How does a binder grip a surface where greasy side chains lie among positive charges? The site considered here on Loki profilin-3, an archaeal protein, poses that problem. Its leucines and isoleucines offer nonpolar surface to cover, while its arginine and lysines are costly to bury without a polar partner. The binder is a nanobody, with three variable loops (CDR1 to CDR3) on a supporting framework. All structures here are modelled, and every effect on binding is computed from them rather than measured.

Target sequence: MEEQKFHSLVKALNEHEGIEEVFLLNKDGSIIYKSGEFSLTDDEAKSILSAWKEKEPSLSFQNFRFAILKNDDLQLAAKNIGKGKGNIVGSITREGDYLIAHTRDEALILLEWSIFINKVAWS

Starting nanobody: ELQLVESGGGLVQAGGSLTVSCAASGRTSGILVMGWSRQAPGKERELVAGIFEDGDAFYADSVKGRFTISRDNAKNTLYLQMNSLKPEDTAMYYCAALMSSGGGGSGNYDFDYWGQGTQVTVSG

Computed backbone of the complex, before any changes:
Amino acid sequence: MEEQKFHSLVKALNEHEGIEEVFLLNKDGSIIYKSGEFSLTDDEAKSILSAWKEKEPSLSFQNFRFAILKNDDLQLAAKNIGKGKGNIVGSITREGDYLIAHTRDEALILLEWSIFINKVAWS
Amino acid sequence: ELQLVESGGGLVQAGGSLTVSCAASGRTSGILVMGWSRQAPGKERELVAGIFEDGDAFYADSVKGRFTISRDNAKNTLYLQMNSLKPEDTAMYYCAALMSSGGGGSGNYDFDYWGQGTQVTVSG
Repeated sequence: MEEQKFHSLVKALNEHEGIEEVFLLNKDGSIIYKSGEFSLTDDEAKSILSAWKEKEPSLSFQNFRFAILKNDDLQLAAKNIGKGKGNIVGSITREGDYLIAHTRDEALILLEWSIFINKVAWS
Repeated sequence: ELQLVESGGGLVQAGGSLTVSCAASGRTSGILVMGWSRQAPGKERELVAGIFEDGDAFYADSVKGRFTISRDNAKNTLYLQMNSLKPEDTAMYYCAALMSSGGGGSGNYDFDYWGQGTQVTVSG
């Protein structure tokens, strides 16, 4: 995916209030693009993708734990329980990369965010 | 299906202690998080504490340092030890569980399964 297309997807995601961080990972868990200046280490990114692909029950992002409700071949949906840190949602892209967003439960809730990121990733 | 049954509620004086329990039965595989929520009259249900399968626990700020969540995987039982109880802790306490997407239930954003609750009343 070209960088200009990534930025257009981030812009489309921001159509709804509550997008915090967006990043794109390749199949090996390497960071391709990020939506801005935020902490995301290579090890953290690889762990998130591993939790998705290996059907693990949870993931960690920025030192908060998210329970994974869905991690099939196409989508990731995870929710922070108890600390109000919102959601981690993801969708595979047409190119086979992994588009991931950290969202809040304000304009949309987890299931709605999950559907929306999938729609955006395939736009 | 997964069933959750709470017990151990009752009347206790302020400053006292109480343990509530939750027995899980039926389909117990695929539980991601178990937890306790509470609802006082006229208030919304609030999360009190939760615990992941690996024993990692988290707490609402209002109970941190006073309440301890634990689980006995051999007995499929969840516990909440409540110490230094205050009148504000008076509520119906619900056991709850979050299942993986393949575990059944509604697949909602909160806990999928709920018990019927056990009443805790803190006097004085």

Residues are numbered sequentially along each chain, not by an antibody scheme. Each mutant is made from the best design so far and compared with it.

## Mutant 1: Y109M

Y109, in the nanobody's CDR3, rests against L110 and L111 on a target helix. What happens when flexible methionine replaces its ring?

Prediction: Predicted affinity rises, and Y109M is carried forward. M109 gives up the leucine contacts and only grazes target K79, so its own contacts do not explain the gain.

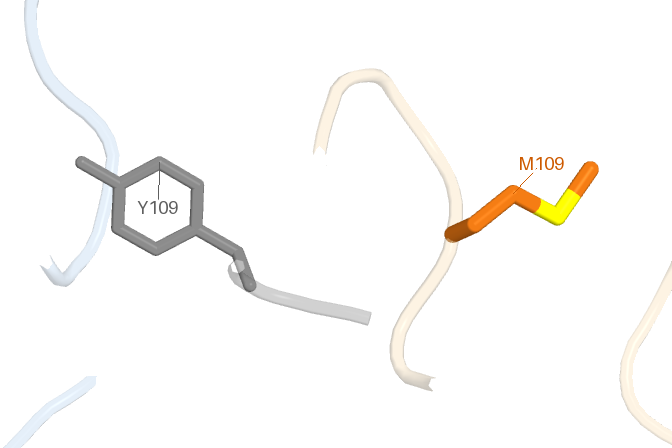
Y109M, with the old side chain gray and the new one orange; target residues, blue in the close-ups, are too distant to appear here. These views use one predicted model apiece and draw its polar contacts as dashes; some don't hold up in repeat predictions, and the text doesn't count them.

## Mutant 2: D110R

In the best design so far, CDR3 residue D110 forms a salt bridge with target K79, touches I81 and hydrogen-bonds to the backbone of G82. How does arginine fare here?

Prediction: The mutant is a far poorer predicted binder, with no reliable bound arrangement. Reversing the charge probably turns attraction to target K79 into repulsion.

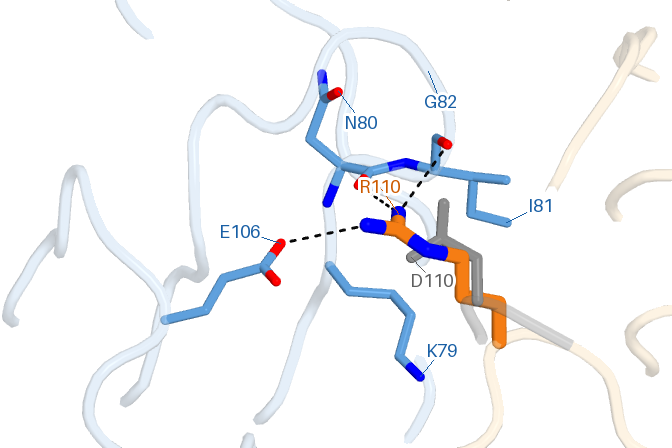
D110R beside target K79, I81 and G82.

## Mutant 3: F58Y + S100A

F58 in CDR2 lies against target I81, while S100 in CDR3 just brushes target L69. What follows from adding a hydroxyl to the first and removing one from the second?

Prediction: The predicted effect is strongly negative, and the nanobody's placement becomes uncertain. Burying the new hydroxyl could be costly, or the serine could help shape its loop, but the two mutations cannot be judged separately.

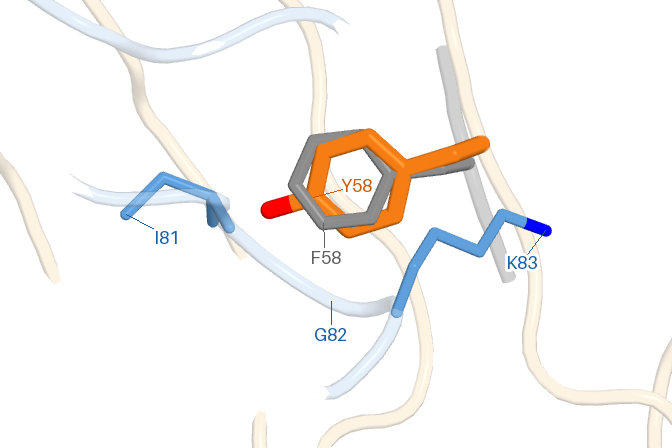
F58Y with target I81, G82 and K83.

## Mutant 4: F58V

Valine is hydrophobic but much smaller than phenylalanine. Can it stand in for the F58 ring against target I81?

Prediction: Predicted affinity falls. V58 hardly reaches I81, and although nanobody V33 now contacts that residue, it apparently cannot make up for the broad face of the ring.

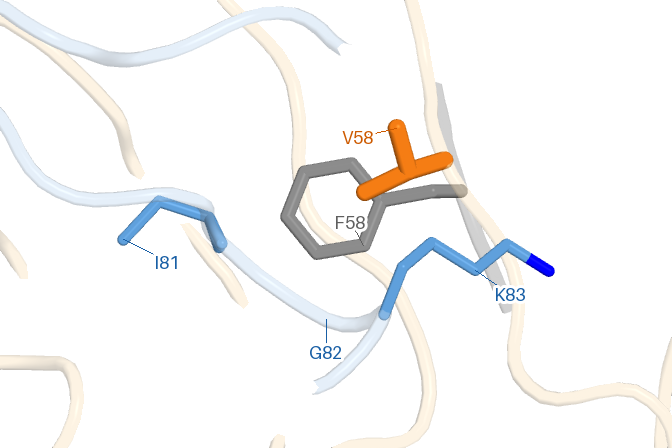
F58V near target I81, G82 and K83.

## Mutant 5: L98I

L98 in CDR3 touches two hydrophobic target residues, L69 and I81. Isoleucine has the same size but branches nearer the backbone. Does the difference matter?

Prediction: In this design, predicted affinity falls sharply, and no convincing complex emerges. The altered branching may sit badly with the present neighbors, but the contacts do not explain so large an effect.

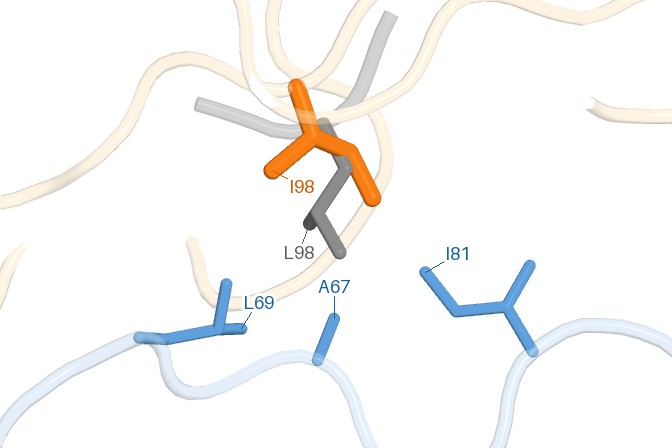
L98I with target A67, L69 and I81.

## Mutant 6: F52L + F111V

F52 in CDR2 covers target R65 and A67, and F111 in CDR3 meets target I81. What if both rings become smaller aliphatic side chains?

Prediction: The result is a much poorer predicted binder whose contacts cannot be assigned with confidence. Reduced packing at two parts of the site is a plausible cause, though each mutation's share is unknown.

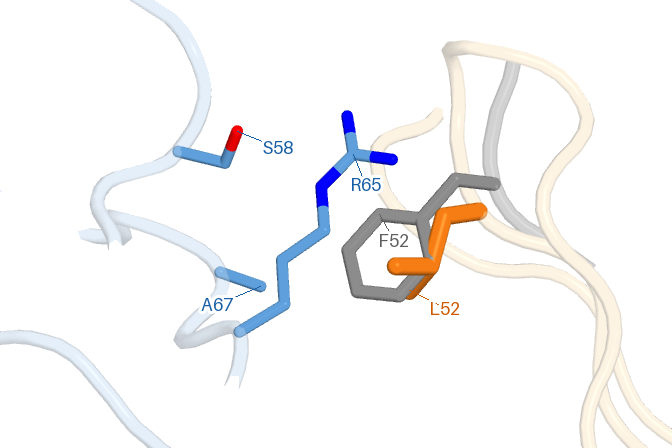
F52L with target S58, R65 and A67.

## Mutant 7: L32W + G104E

L32 in CDR1 nestles against target P57, A67 and L69. The backbone of G104 in CDR3 hydrogen-bonds to target K79. How does the interface respond to a large ring and a new negative charge?

Prediction: Predicted affinity falls steeply, leaving no trustworthy pose. Tryptophan may crowd the space that leucine fills, or glutamate may restrict a loop that relies on glycine's flexibility.

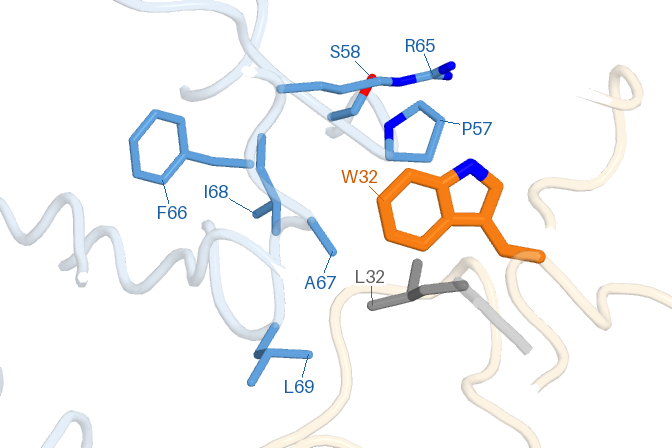
L32W among target P57, A67, I68 and L69.

## Mutant 8: D110V

Nanobody D110 contacts nonpolar I81 on the target as well as K79 and the G82 backbone. What does a purely hydrophobic side chain do in its place?

Prediction: The predicted effect is large and negative, and the binding geometry is unresolved. Valine can form neither the salt bridge nor the hydrogen bond. Taken with D110R, this suggests that losing the carboxylate is costly even without added repulsion.

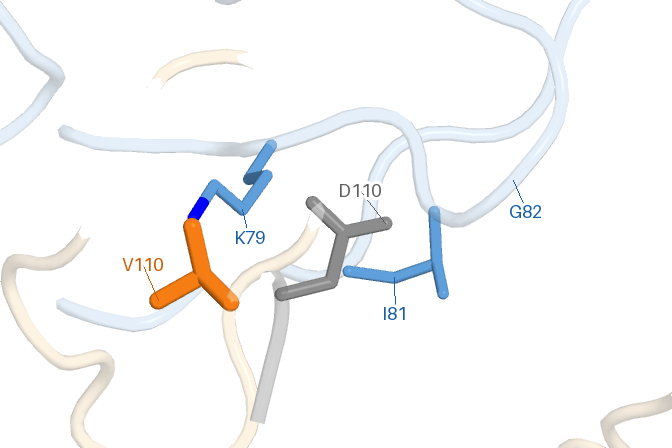
D110V with target K79, I81 and G82.

## Mutant 9: F111L

F111 is one of several nanobody side chains gathered around target I81. How does leucine compare in this role?

Prediction: Leucine makes a poorer predicted binder. L111 only skims I81, and two other contacts disappear: nanobody L32 with target L69, and framework L47 with target G82. The ring may help seat the nanobody across the wider site.

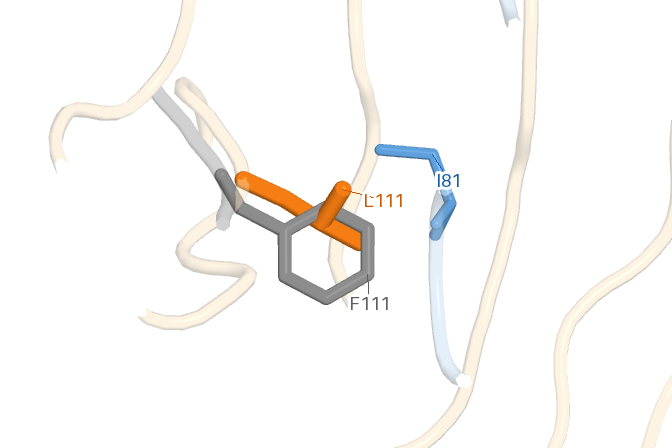
F111L next to target I81.

## Mutant 10: L32H + D54G

Nanobody L32 covers target P57, A67 and L69, and D54 in CDR2 makes a salt bridge to target R65. What is the effect of histidine and glycine at these positions?

Prediction: There is a large fall in predicted affinity, with no dependable model of the complex. Histidine brings polar atoms to a nonpolar patch and glycine removes a charge pair, so either or both could be responsible.

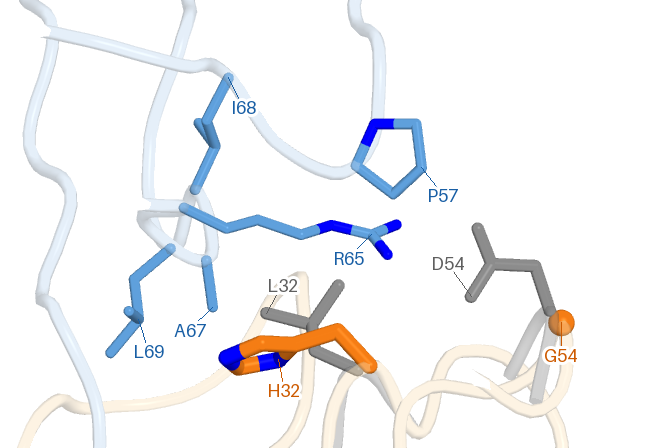
L32H + D54G with target P57, R65, A67 and L69.

## Mutant 11: F52W + S101G

Nanobody F52 sits on target R65 and A67, whereas S101 in CDR3 has no consistent target partner in the best design so far. What comes of enlarging the ring and removing the serine side chain?

Prediction: The predicted effect is positive, and both mutations are kept alongside Y109M. W52 spreads over target S58, R65, F66 and A67, and G101 lightly touches target L69, although nanobody L32 loses contact with A67 and L69. The gain could reflect broader aromatic packing, a more adaptable CDR3 backbone, or both.

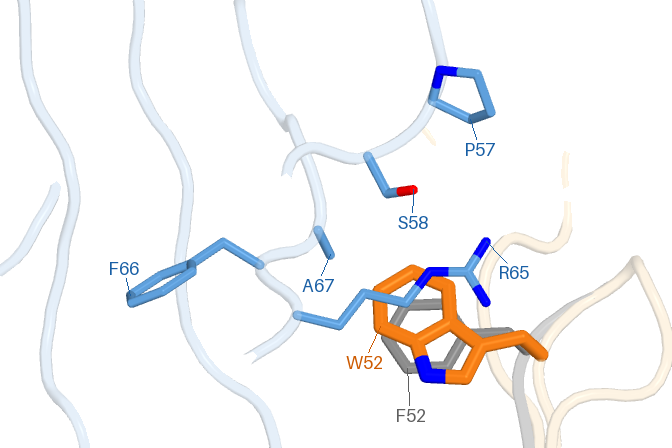
F52W with target S58, R65, F66 and A67.

## Mutant 12: W52G

Nanobody W52 now contacts target strand residues S58, R65, F66 and A67. How does the design fare with no side chain at this position?

Prediction: It becomes a far poorer predicted binder and cannot be placed reliably on the target. Because the mutation comes alone, it suggests that side-chain packing here is an important support for the interface.

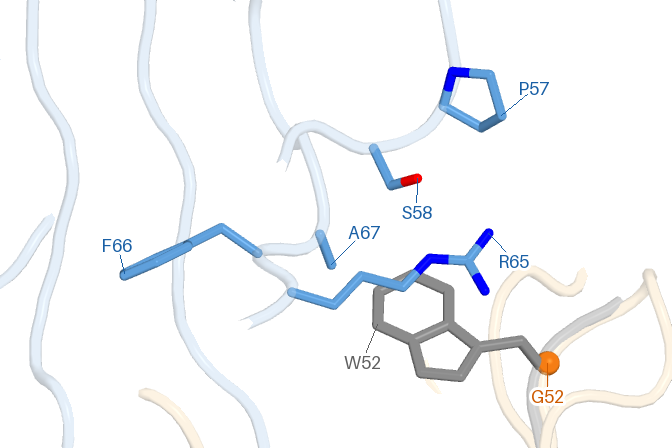
W52G with target S58, R65, F66 and A67.

## Mutant 13: W52Y

Tyrosine offers a smaller ring than tryptophan, tipped with a hydroxyl. What happens when it takes the place of W52 against target S58, R65, F66 and A67?

Prediction: Predicted affinity rises, making this the best design so far. Y52 contacts only R65 and A67, but nanobody L32 regains target A67 and L69, and the backbone of nanobody G105 hydrogen-bonds to target K79. D110 loses its hydrogen bond to target G82. The smaller ring may preserve the central packing while letting neighboring loops settle closer.

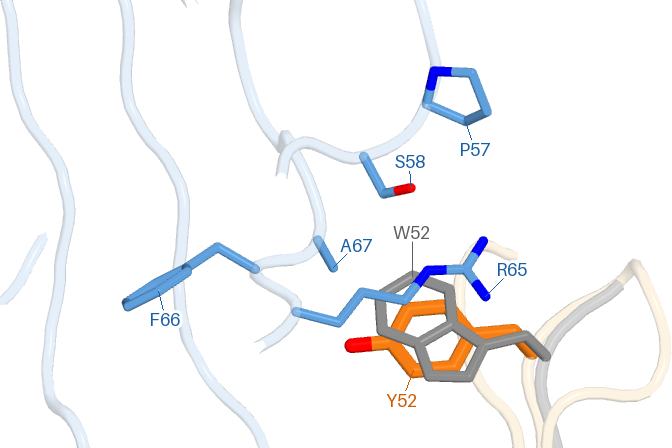
W52Y with target S58, R65, F66 and A67.

## Mutant 14: G102R

G102 in CDR3 makes only glancing contact with target L69 and L111. What does a long, positively charged side chain do here?

Prediction: The predicted effect is negative. R102 merely brushes L69, and the hydrogen bond between nanobody G105 and target K79 is lost. Arginine probably shifts the glycine-rich loop without finding a partner of its own.

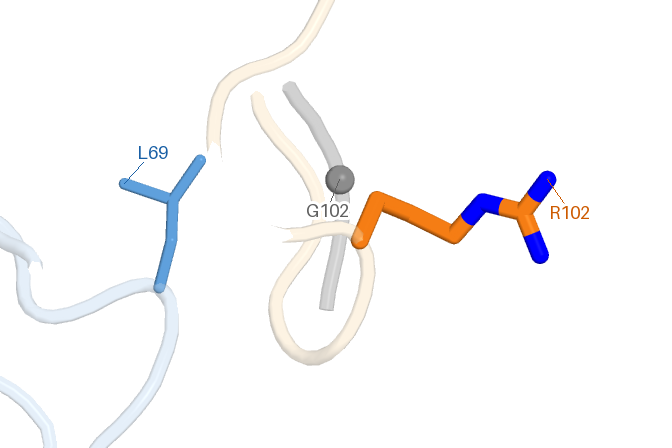
G102R near target L69.

## Mutant 15: L98I

Nanobody L98 still spans target L69 and I81, but the design now carries Y52 and G101. How does isoleucine behave in this setting?

Prediction: Predicted affinity is essentially unchanged, and L98 stays. I98 keeps both contacts, though nanobody G105 loses its hydrogen bond to target K79. The contrast with mutant 5 suggests that tolerance for this branching depends on the rest of the interface.

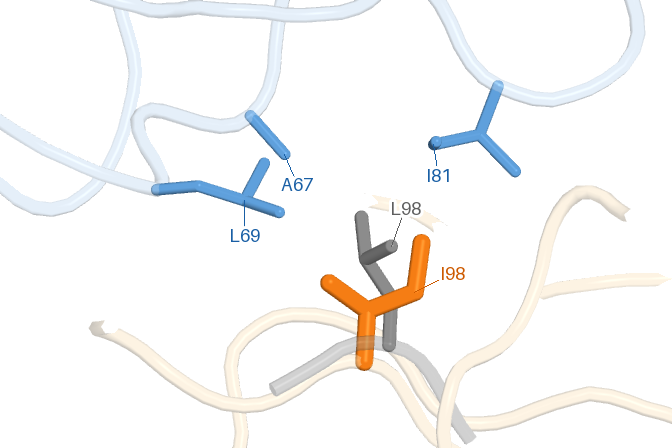
L98I beside target A67, L69 and I81.

## Mutant 16: D56W + G104Y

D56 in CDR2 forms a salt bridge with target R65, and G104 in CDR3 now just grazes target L69 and K79. What happens when both become aromatic?

Prediction: Predicted affinity falls greatly despite added contacts. W56 lies against R65, Y104 reaches target L69, K70, A77, L110 and L111, and nanobody V33 meets target I81. However, the D56 salt bridge is gone, as is the hydrogen bond from nanobody G105 to target K79. The extra packing may not repay these losses, but neither mutation can be singled out.

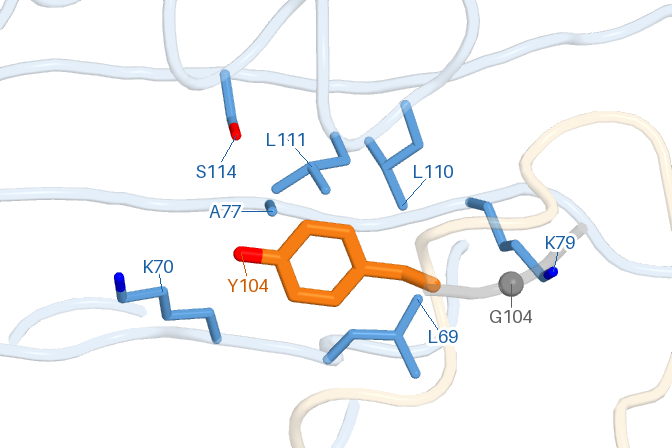
G104Y among target L69, K70, A77, L110 and L111.

## What the target wants

The best design overall is mutant 13, which differs from the start by F52Y + S101G + Y109M. It is a far better predicted binder than the starting nanobody, and its interface is modelled with confidence.

Final sequence: ELQLVESGGGLVQAGGSLTVSCAASGRTSGILVMGWSRQAPGKERELVAGIYEDGDAFYADSVKGRFTISRDNAKNTLYLQMNSLKPEDTAMYYCAALMSGGGGGSGNMDFDYWGQGTQVTVSG

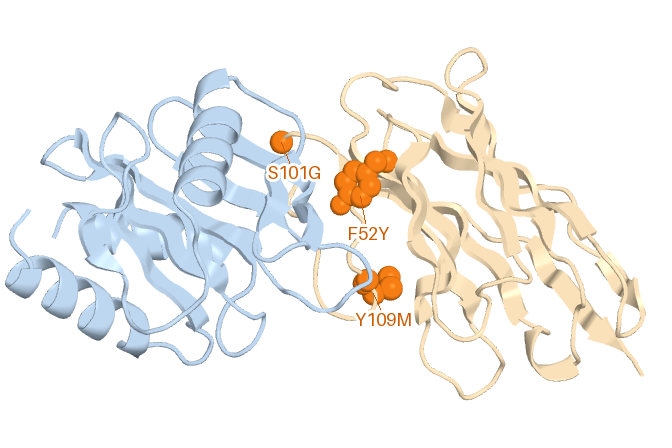
The final complex, with the target pale blue, the nanobody pale orange and side chains that differ from the start as orange spheres.

The predictions favor fitted hydrophobic cover for target A67, L69 and I81. Nanobody position 52 suits an aromatic ring over target R65 and A67, with tyrosine ahead of tryptophan. Phenylalanines at 58 and 111 cover target I81 better than the smaller replacements tried. L32 and L98 complete the patch, with isoleucine tolerated at 98 in only one of two backgrounds.

They also favor acidic partners for target K79 and R65. The evidence is clearest for nanobody D110, which pairs with K79. D54 and D56 pair with R65, but are changed only alongside other mutations. In the final model, CDR3 glycines G101 and G105 add backbone hydrogen bonds to target L69 and K79, respectively. Methionine is preferred to tyrosine at nanobody position 109 for reasons the contacts leave open.

The predictions argue against removing those acids, trading the rings at 52, 58 and 111 for small side chains, or loading the glycine-rich loop with bulky or charged residues. On this surface, a side chain that touches more of the target does not necessarily make a better predicted binder.